Researcher: The target is a DUF7674 domain-containing protein from Zooshikella ganghwensis: MSQSEFVYKLLSVCGGISSRWAGHLEFWEGEEAGHYNDMAVIVSYVVDSRVNNATDEFEVIFAIVEDAVNSSIRDTSELAIIGFLEGILLVGSHKGLTSKDFNDWLGVASNKSILELEQYFEGNT

The starting binder is a nanobody: QVQLVESGGGLVQAGGSLKVSCAASGRTFSIYGMAWFRQAPGKEREFVSGISKSGNTFYADSVKGRFTISRDNTKNTVSLQMDSLKPEDTAVYYCAALVVSRNSRGLVIVNLYWGQGTQVTVSS

The predicted pose of the binder on its target:
């Protein structure tokens, strides 16, 4: 699974993302945003959806993320771990969330990555 | 299963326009979105444009403002209008359908199903 395929799959299942995505495209008009900046928009949508208890899409969203974490394409697995998983932890922390708020949807590989990230944060606090 | 049939490819001069279409049949109620990808010789397959089940549209930076994706829900058809074509747009264009299902253990499975592709050639 390529990075562009991964981003498209996520955008396709984020039914309420259209206004955020339009603003993102307007901000980057005439320039390439890159996949990490694209992912930041998706992360913001997912975190705000969790805050609002709008989690109907999460089973599908996190299944796509799990496939990307397990991808043999290193750029894609890195985008999933650093762009998405670390992103929801960082952005979520500013809104009073922790990894526990996403546990119901984390796959095996995603959960392992989250635990490794949390050990790093704990070791630096 | 989902079957995808592309049509409308061909040869066009630079600056010209072309429309490609894709019809989905079979288990179409499980489709969460449809998209166009393209592959030029010696390159990886890249995302071009997509439309979600809710009607959200998405474009690669390289085609933004030149290409328009549209959907006809009554026929399960997605089309890509390609304007201001450049030689760099020369590729095989693939229709893809994002299908969401569950395996026997109840886990969600998300797959792309691919059409056979249609050649688009833009001459200088």
């Amino acid at each position: 699974m390529s990075q562009s395929e991964f981003v498209y799959k996520l955008l396709s299942v984020c039914g309420g993302i259209s206004s955020r995505w339009a603003g993102h495209l307007e901000f980057w008009e005439g320039e390439e945003a890159g996949h990490y900046n694209d992912m930041a928009v998706i992360v913001s949508y997912v975190v705000d959806s969790r805050v609002n208890n709008a989690t109907d899409e999460f089973e599908v969203i996190f299944a796509i993320v799990e496939d990307a974490v397990n991808s043999s394409i290193r750029d894609t697995s890195e985008l999933a771990i650093i762009g998405f998983l670390e992103g929801i932890l960082l952005v979520g922390s500013h809104k009073g969330l922790t990894s526990k708020d996403f546990n119901d949807w984390l796959g095996v590989a995603s959960n392992k990555s989250i635990l490794e990230l949390e050990q790093y944060f704990e070791g630096n606090t | 299963q989902v079957q995808l049939v592309e049509s409308g490819g061909g040869l066009v001069q630079a600056g010209g326009s072309l429309k490609v279409s894709c019809a989905a049949s079979g288990r179409t109620f499980s489709i969460y979105g449809m998209a166009w990808f393209r592959q030029a010789p010696g390159k990886e397959r890249e995302f071009v444009s997509g439309i979600s089940k809710s009607g959200n549209t998405f474009y690669a930076d390289s085609v933004k403002g030149r290409f328009t994706i549209s959907r006809d829900n009554t026929k399960n058809t997605v089309s890509l209008q390609m304007d201001s074509l450049k030689p760099e747009d020369t590729a095989v264009y693939y229709c893809a359908a994002l299908v969401v299902s569950r395996n026997s253990r109840g886990l969600v499975i998300v797959n792309l199903y691919w059409g056979q592709g249609t050649q688009v050639t833009v001459s200088s």

Where do they meet?

Modeller: On a mostly helical site. Numbering each chain sequentially, the binder's CDR1 and framework surround target Tyr8, CDR2 lies by target Ser12 and Trp21, and CDR3 covers target Lys9, Val60 and Ile64. All structures and outcomes here are computed, so experiments might show something different.

Researcher: How do tryptophan in place of binder Gly33 and tyrosines in place of Ala35 and Leu98 alter the interaction?

Modeller: The predicted interaction is greatly diminished, with no reliable pose. Gly33 and Ala35 sit by target Tyr8, and Leu98 against target Lys9, so three bulky rings may not fit. The starting design remains our reference, the best so far.

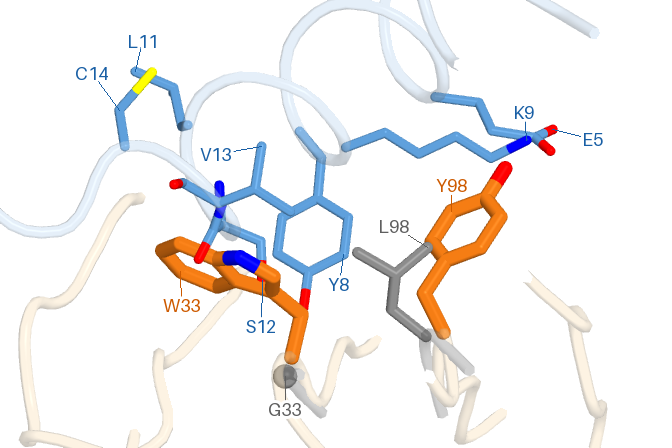
Trp33 and Tyr98 overlaid on the reference pose near target Tyr8 and Lys9, with old side chains gray, new ones orange and target residues blue. Here and below, any dashes link polar atoms that lie close in one sampled model; a bond that most other predictions lack is treated as absent in the text.

Researcher: Does it bind better with aspartate in place of Asn56, glutamine in place of Leu98 and isoleucine in place of Val100?

Modeller: No, it is predicted to be far worse, and cannot be placed confidently. Asn56 hydrogen-bonds to the target backbone at Cys14 and Gly15, which aspartate, lacking a side-chain donor, might not manage. Disturbed packing on target Lys9 and Val60 could also contribute.

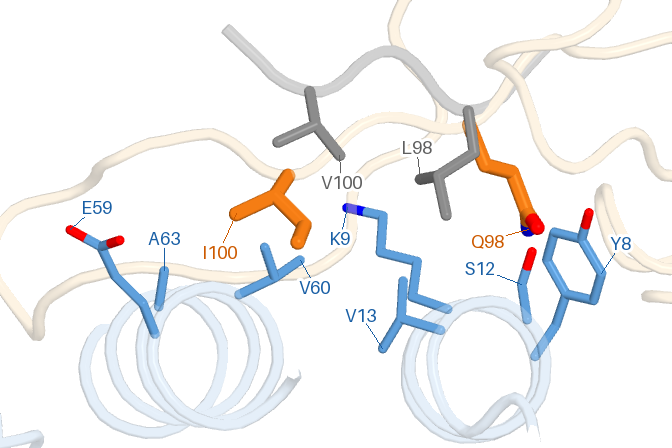
Ile100 and Gln98 overlaid on the reference pose near target Lys9 and Val60.

Researcher: Your verdict on prolines in place of Tyr32 and Ser52?

Modeller: Detrimental, as modelled. Position 32 loses its packing against target Val13, while 52 still meets target Ser12. The lost ring or stiffer loops may be responsible.

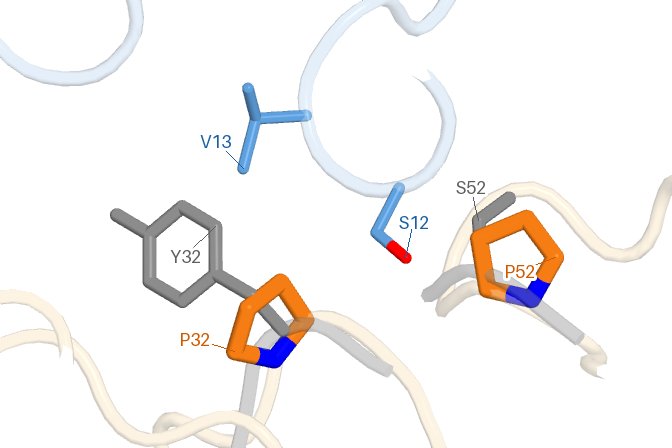
Pro32 and Pro52 with target Ser12 and Val13.

Researcher: Tell me if valine in place of Ser52 and alanine in place of Val100 compromise binding.

Modeller: Yes, predicted binding is compromised. Val52 reaches target Leu11 as well as Ser12, Ala100 still touches target Val60, and contacts appear elsewhere, so the contacts leave the decline unexplained.

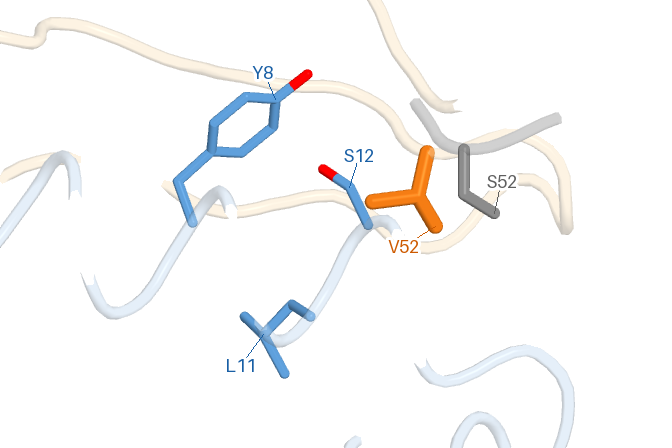
Val52 with target Tyr8, Leu11 and Ser12.

Researcher: What does isoleucine in place of Thr57 do to the interaction?

Modeller: It enhances the predicted interaction, and joins the reference. Threonine grazes target Trp21, whereas isoleucine has no steady partner. Binder Trp114 now meets target Glu5, so the benefit may be indirect.

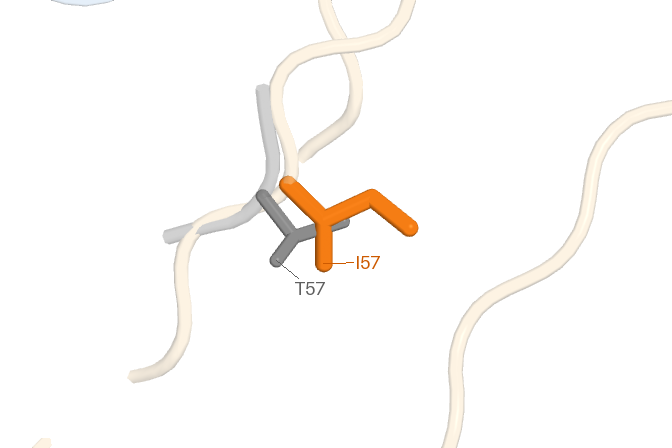
Isoleucine in place of Thr57, with no target residue near enough to draw.

Researcher: Is binding better with glutamine in place of Val108?

Modeller: No, it is predicted to be worse. Valine rests against target Glu59, Val60 and Ala63; glutamine keeps only Glu59. That patch seems to prefer a compact nonpolar group.

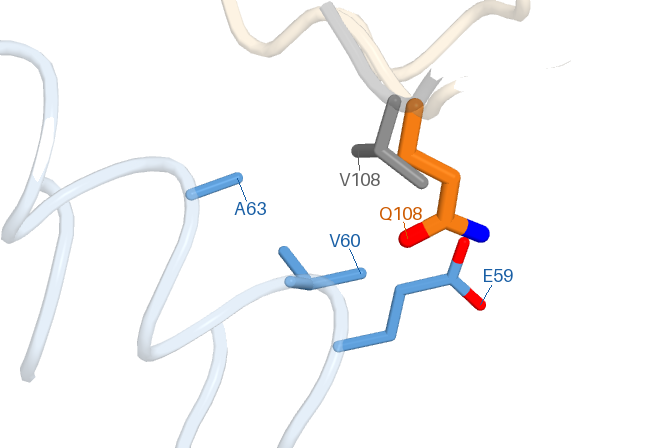
Gln108 with target Glu59, Val60 and Ala63.

Researcher: And the verdict on asparagine in place of Val100?

Modeller: Strongly detrimental in the prediction, leaving no dependable pose. Valine lies against target Val60, where a polar amide would probably shed water without gaining hydrogen bonds.

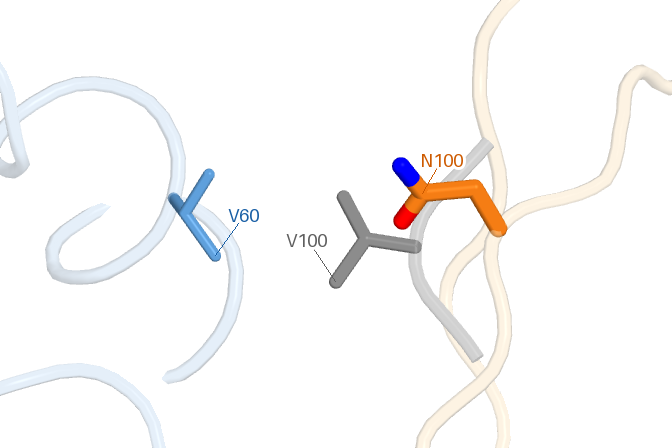
Asn100 overlaid on the reference pose beside target Val60.

Researcher: Do glycine in place of Ser52 and valine in place of Ser54 compromise binding?

Modeller: They don't; predicted binding strengthens, and both enter the reference. Position 52 eases off target Ser12, while Val54 settles against target Gly15. Binder Lys53 gains a backbone hydrogen bond to target Ser12, though binder Tyr32 and Asn56 each lose a hydrogen bond. The loop may fit better, through either change.

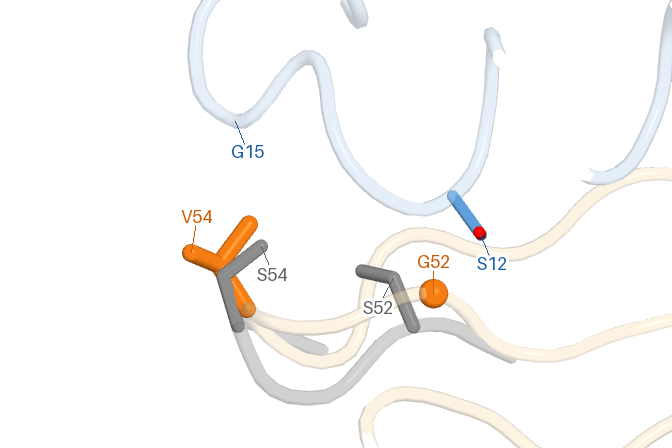
Gly52 and Val54 with target Ser12 and Gly15.

Researcher: How is the interaction altered by alanine in place of Val54, aspartate in place of Asn56 and valine in place of Leu98?

Modeller: It is predicted to be greatly diminished, and the pose is uncertain. Shortening 54 and 98 may loosen their packing on target Gly15 and Lys9, while 56 brings a charge close to the target.

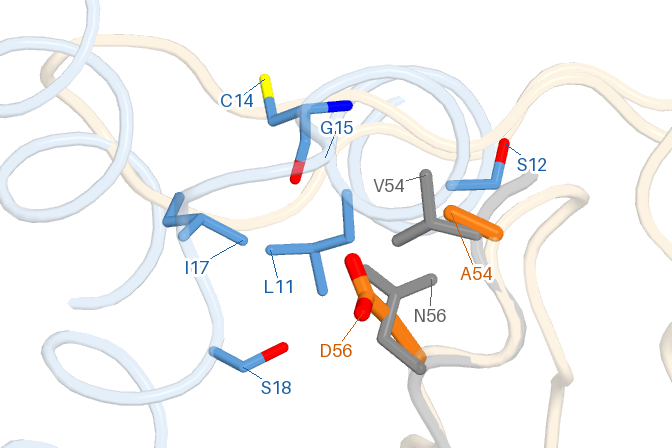
Asp56 and Ala54 overlaid on the reference pose near target Gly15 and Ser18.

Researcher: Does it bind better with serine in place of Gly52, leucine in place of Phe58 and aspartate in place of Leu112?

Modeller: Yes, better by prediction, making this the reference. The pose shifts, and Ser52 again rests on target Ser12. Leu58 keeps target Trp21 and trades Leu11 for Ser4, Val7 and Tyr8. Asp112 replaces leucine's packing with a salt bridge to target Lys9, despite the like charge of target Glu5 nearby. Both the new packing and the charge pair could help.

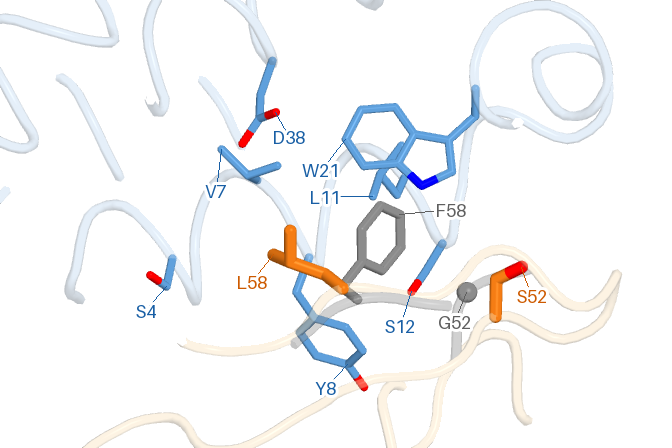
Leu58 and Ser52 near target Tyr8, Ser12 and Trp21, with the old binder overlaid on the new pose.

Researcher: Verdict on serine in place of Gly33 and asparagine in place of Asp112?

Modeller: Strongly detrimental, as computed, with no trustworthy pose. Asparagine cannot keep the salt bridge to target Lys9, and a side chain at 33 might disturb glycine's backbone hydrogen bond to target Tyr8.

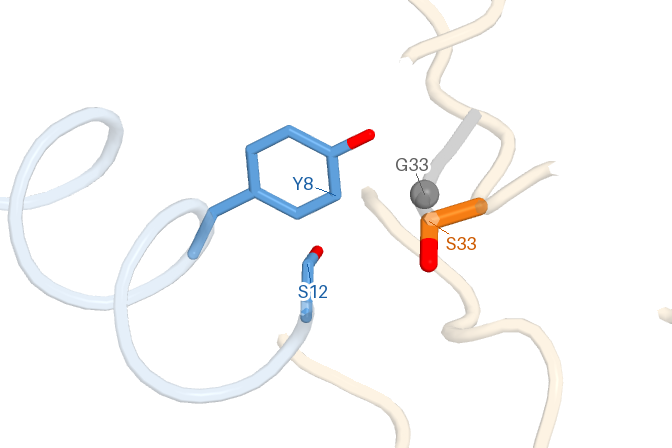
Ser33 with target Tyr8 and Ser12.

Researcher: Tell me if binding suffers with threonine in place of Gly33, tryptophan in place of Leu98 and proline in place of Asp112.

Modeller: Yes, predicted binding suffers badly, and no clear pose emerges. The old residues meet target Tyr8 and Lys9, so crowding there and the missing charge are both plausible causes.

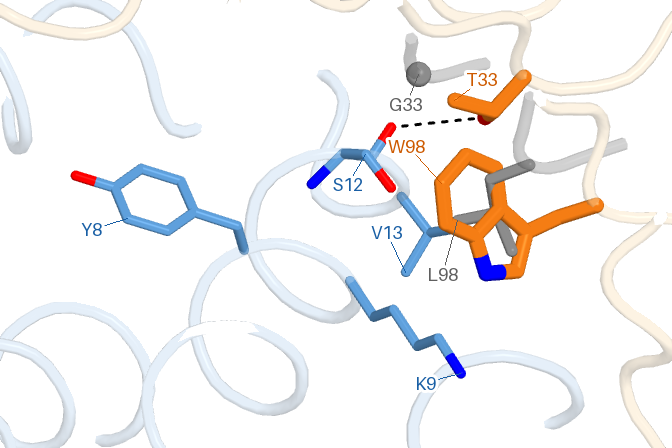
Trp98 and Thr33 with target Tyr8 and Lys9.

Researcher: How do valine in place of Ile57 and glycine in place of Asp112 affect the interaction?

Modeller: The modelled interaction falls sharply, leaving the pose in doubt. In the reference, Ile57's backbone hydrogen-bonds to target Trp21. Valine could do likewise, so I suspect the lost salt bridge to target Lys9, though this round doesn't isolate it.

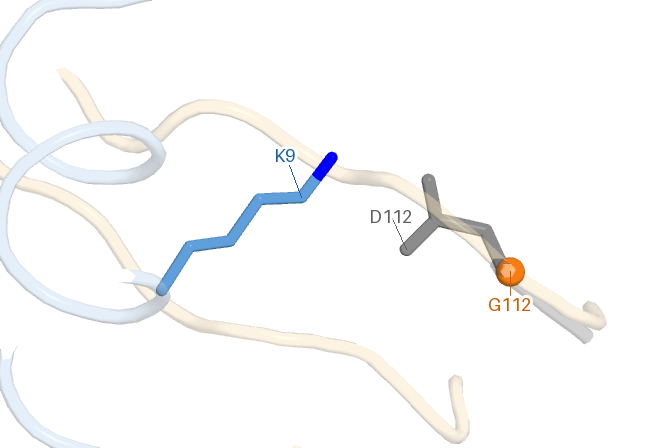
Gly112 overlaid on the reference pose beside target Lys9.

Researcher: Is binding better with histidine in place of Tyr32, leucine in place of Gly33 and arginine in place of Leu98?

Modeller: No, far worse by prediction, without a reliable placement. Tyr32 only brushes the target, but Leu33 may crowd target Tyr8, and Arg98 would put positive charge beside target Lys9.

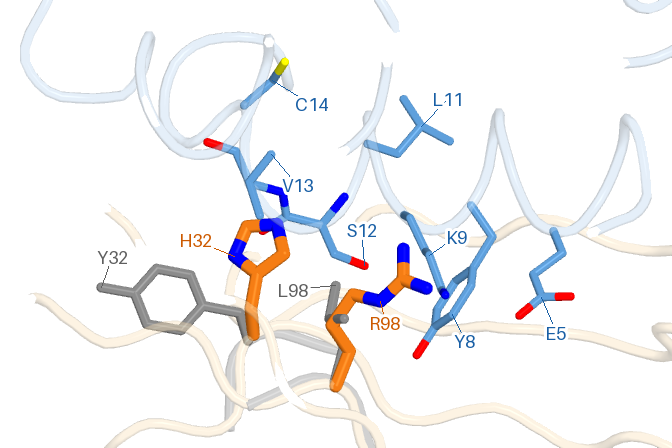
Arg98 and His32 overlaid on the reference pose near target Lys9 and Val13.

Researcher: Your verdict on leucine in place of Ile57, phenylalanine in place of Leu58 and leucine in place of Asp112?

Modeller: Detrimental to predicted binding. The pose shifts, 57 loses its hydrogen bond to target Trp21, and Phe58 leaves target Ser4, Val7 and Tyr8 for Leu11 and Ile17. Leu112 lies against target Glu5 and Lys9 without a salt bridge. New backbone hydrogen bonds elsewhere apparently fail to compensate.

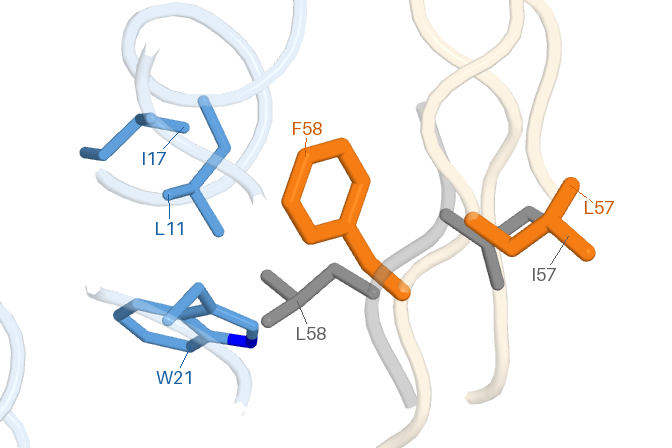
Phe58 and Leu57 with target Leu11, Ile17 and Trp21, the old binder overlaid on the new pose.

Researcher: Do histidine in place of Gly106 and asparagine in place of Leu107 compromise binding?

Modeller: No, predicted binding is about the same, and the reference stands. Both positions only skim target Glu59, before and after.

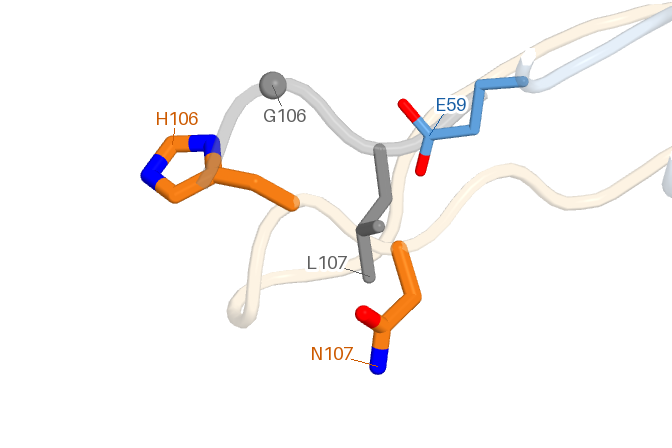
His106 and Asn107 near target Glu59, the old binder overlaid on the new pose.

Researcher: What happens to the interaction with phenylalanine in place of Leu58 and arginine in place of Leu107?

Modeller: It is predicted to diminish. Phe58 gains target Leu11 and His35 but loses Tyr8, and Arg107 finds no steady partner. Leucine may suit 58 better, though that change never comes alone.

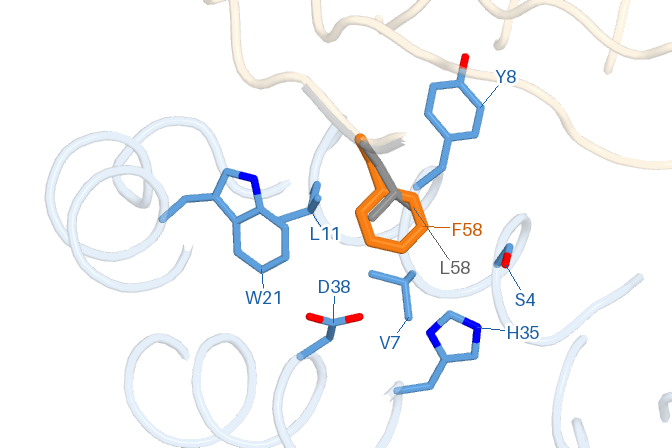
Phe58 with target Tyr8, Leu11, Trp21 and His35.

Researcher: Which design is best overall?

Modeller: The one from round ten, predicted to bind far better than the start. It carries Val54, Ile57, Leu58 and Asp112: QVQLVESGGGLVQAGGSLKVSCAASGRTFSIYGMAWFRQAPGKEREFVSGISKVGNILYADSVKGRFTISRDNTKNTVSLQMDSLKPEDTAVYYCAALVVSRNSRGLVIVNDYWGQGTQVTVSS

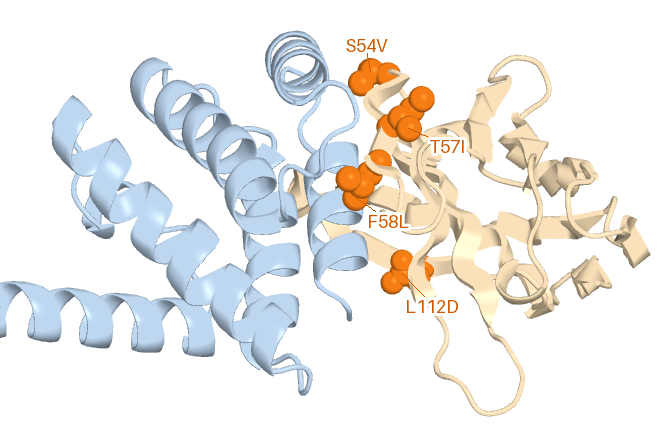
The final complex, target pale blue and binder pale orange, with side chains that differ from the start as orange spheres.

Researcher: What does this target want from a binder?

Modeller: The predictions favor small residues, binder Gly33 and Ala35, beside target Tyr8, which hydrogen-bonds to the binder's backbone. They favor Ile57 and Leu58 by target Trp21, and Leu98 with a negative Asp112 at target Lys9. Nonpolar valines at binder positions 100, 108 and 110 cover target Val60.

They argue against polar amides at 100 and 108. More tentatively, since these changes always come with others, avoid enlarging Gly33, replacing Leu98, putting aspartate at 56 or removing the charge at 112.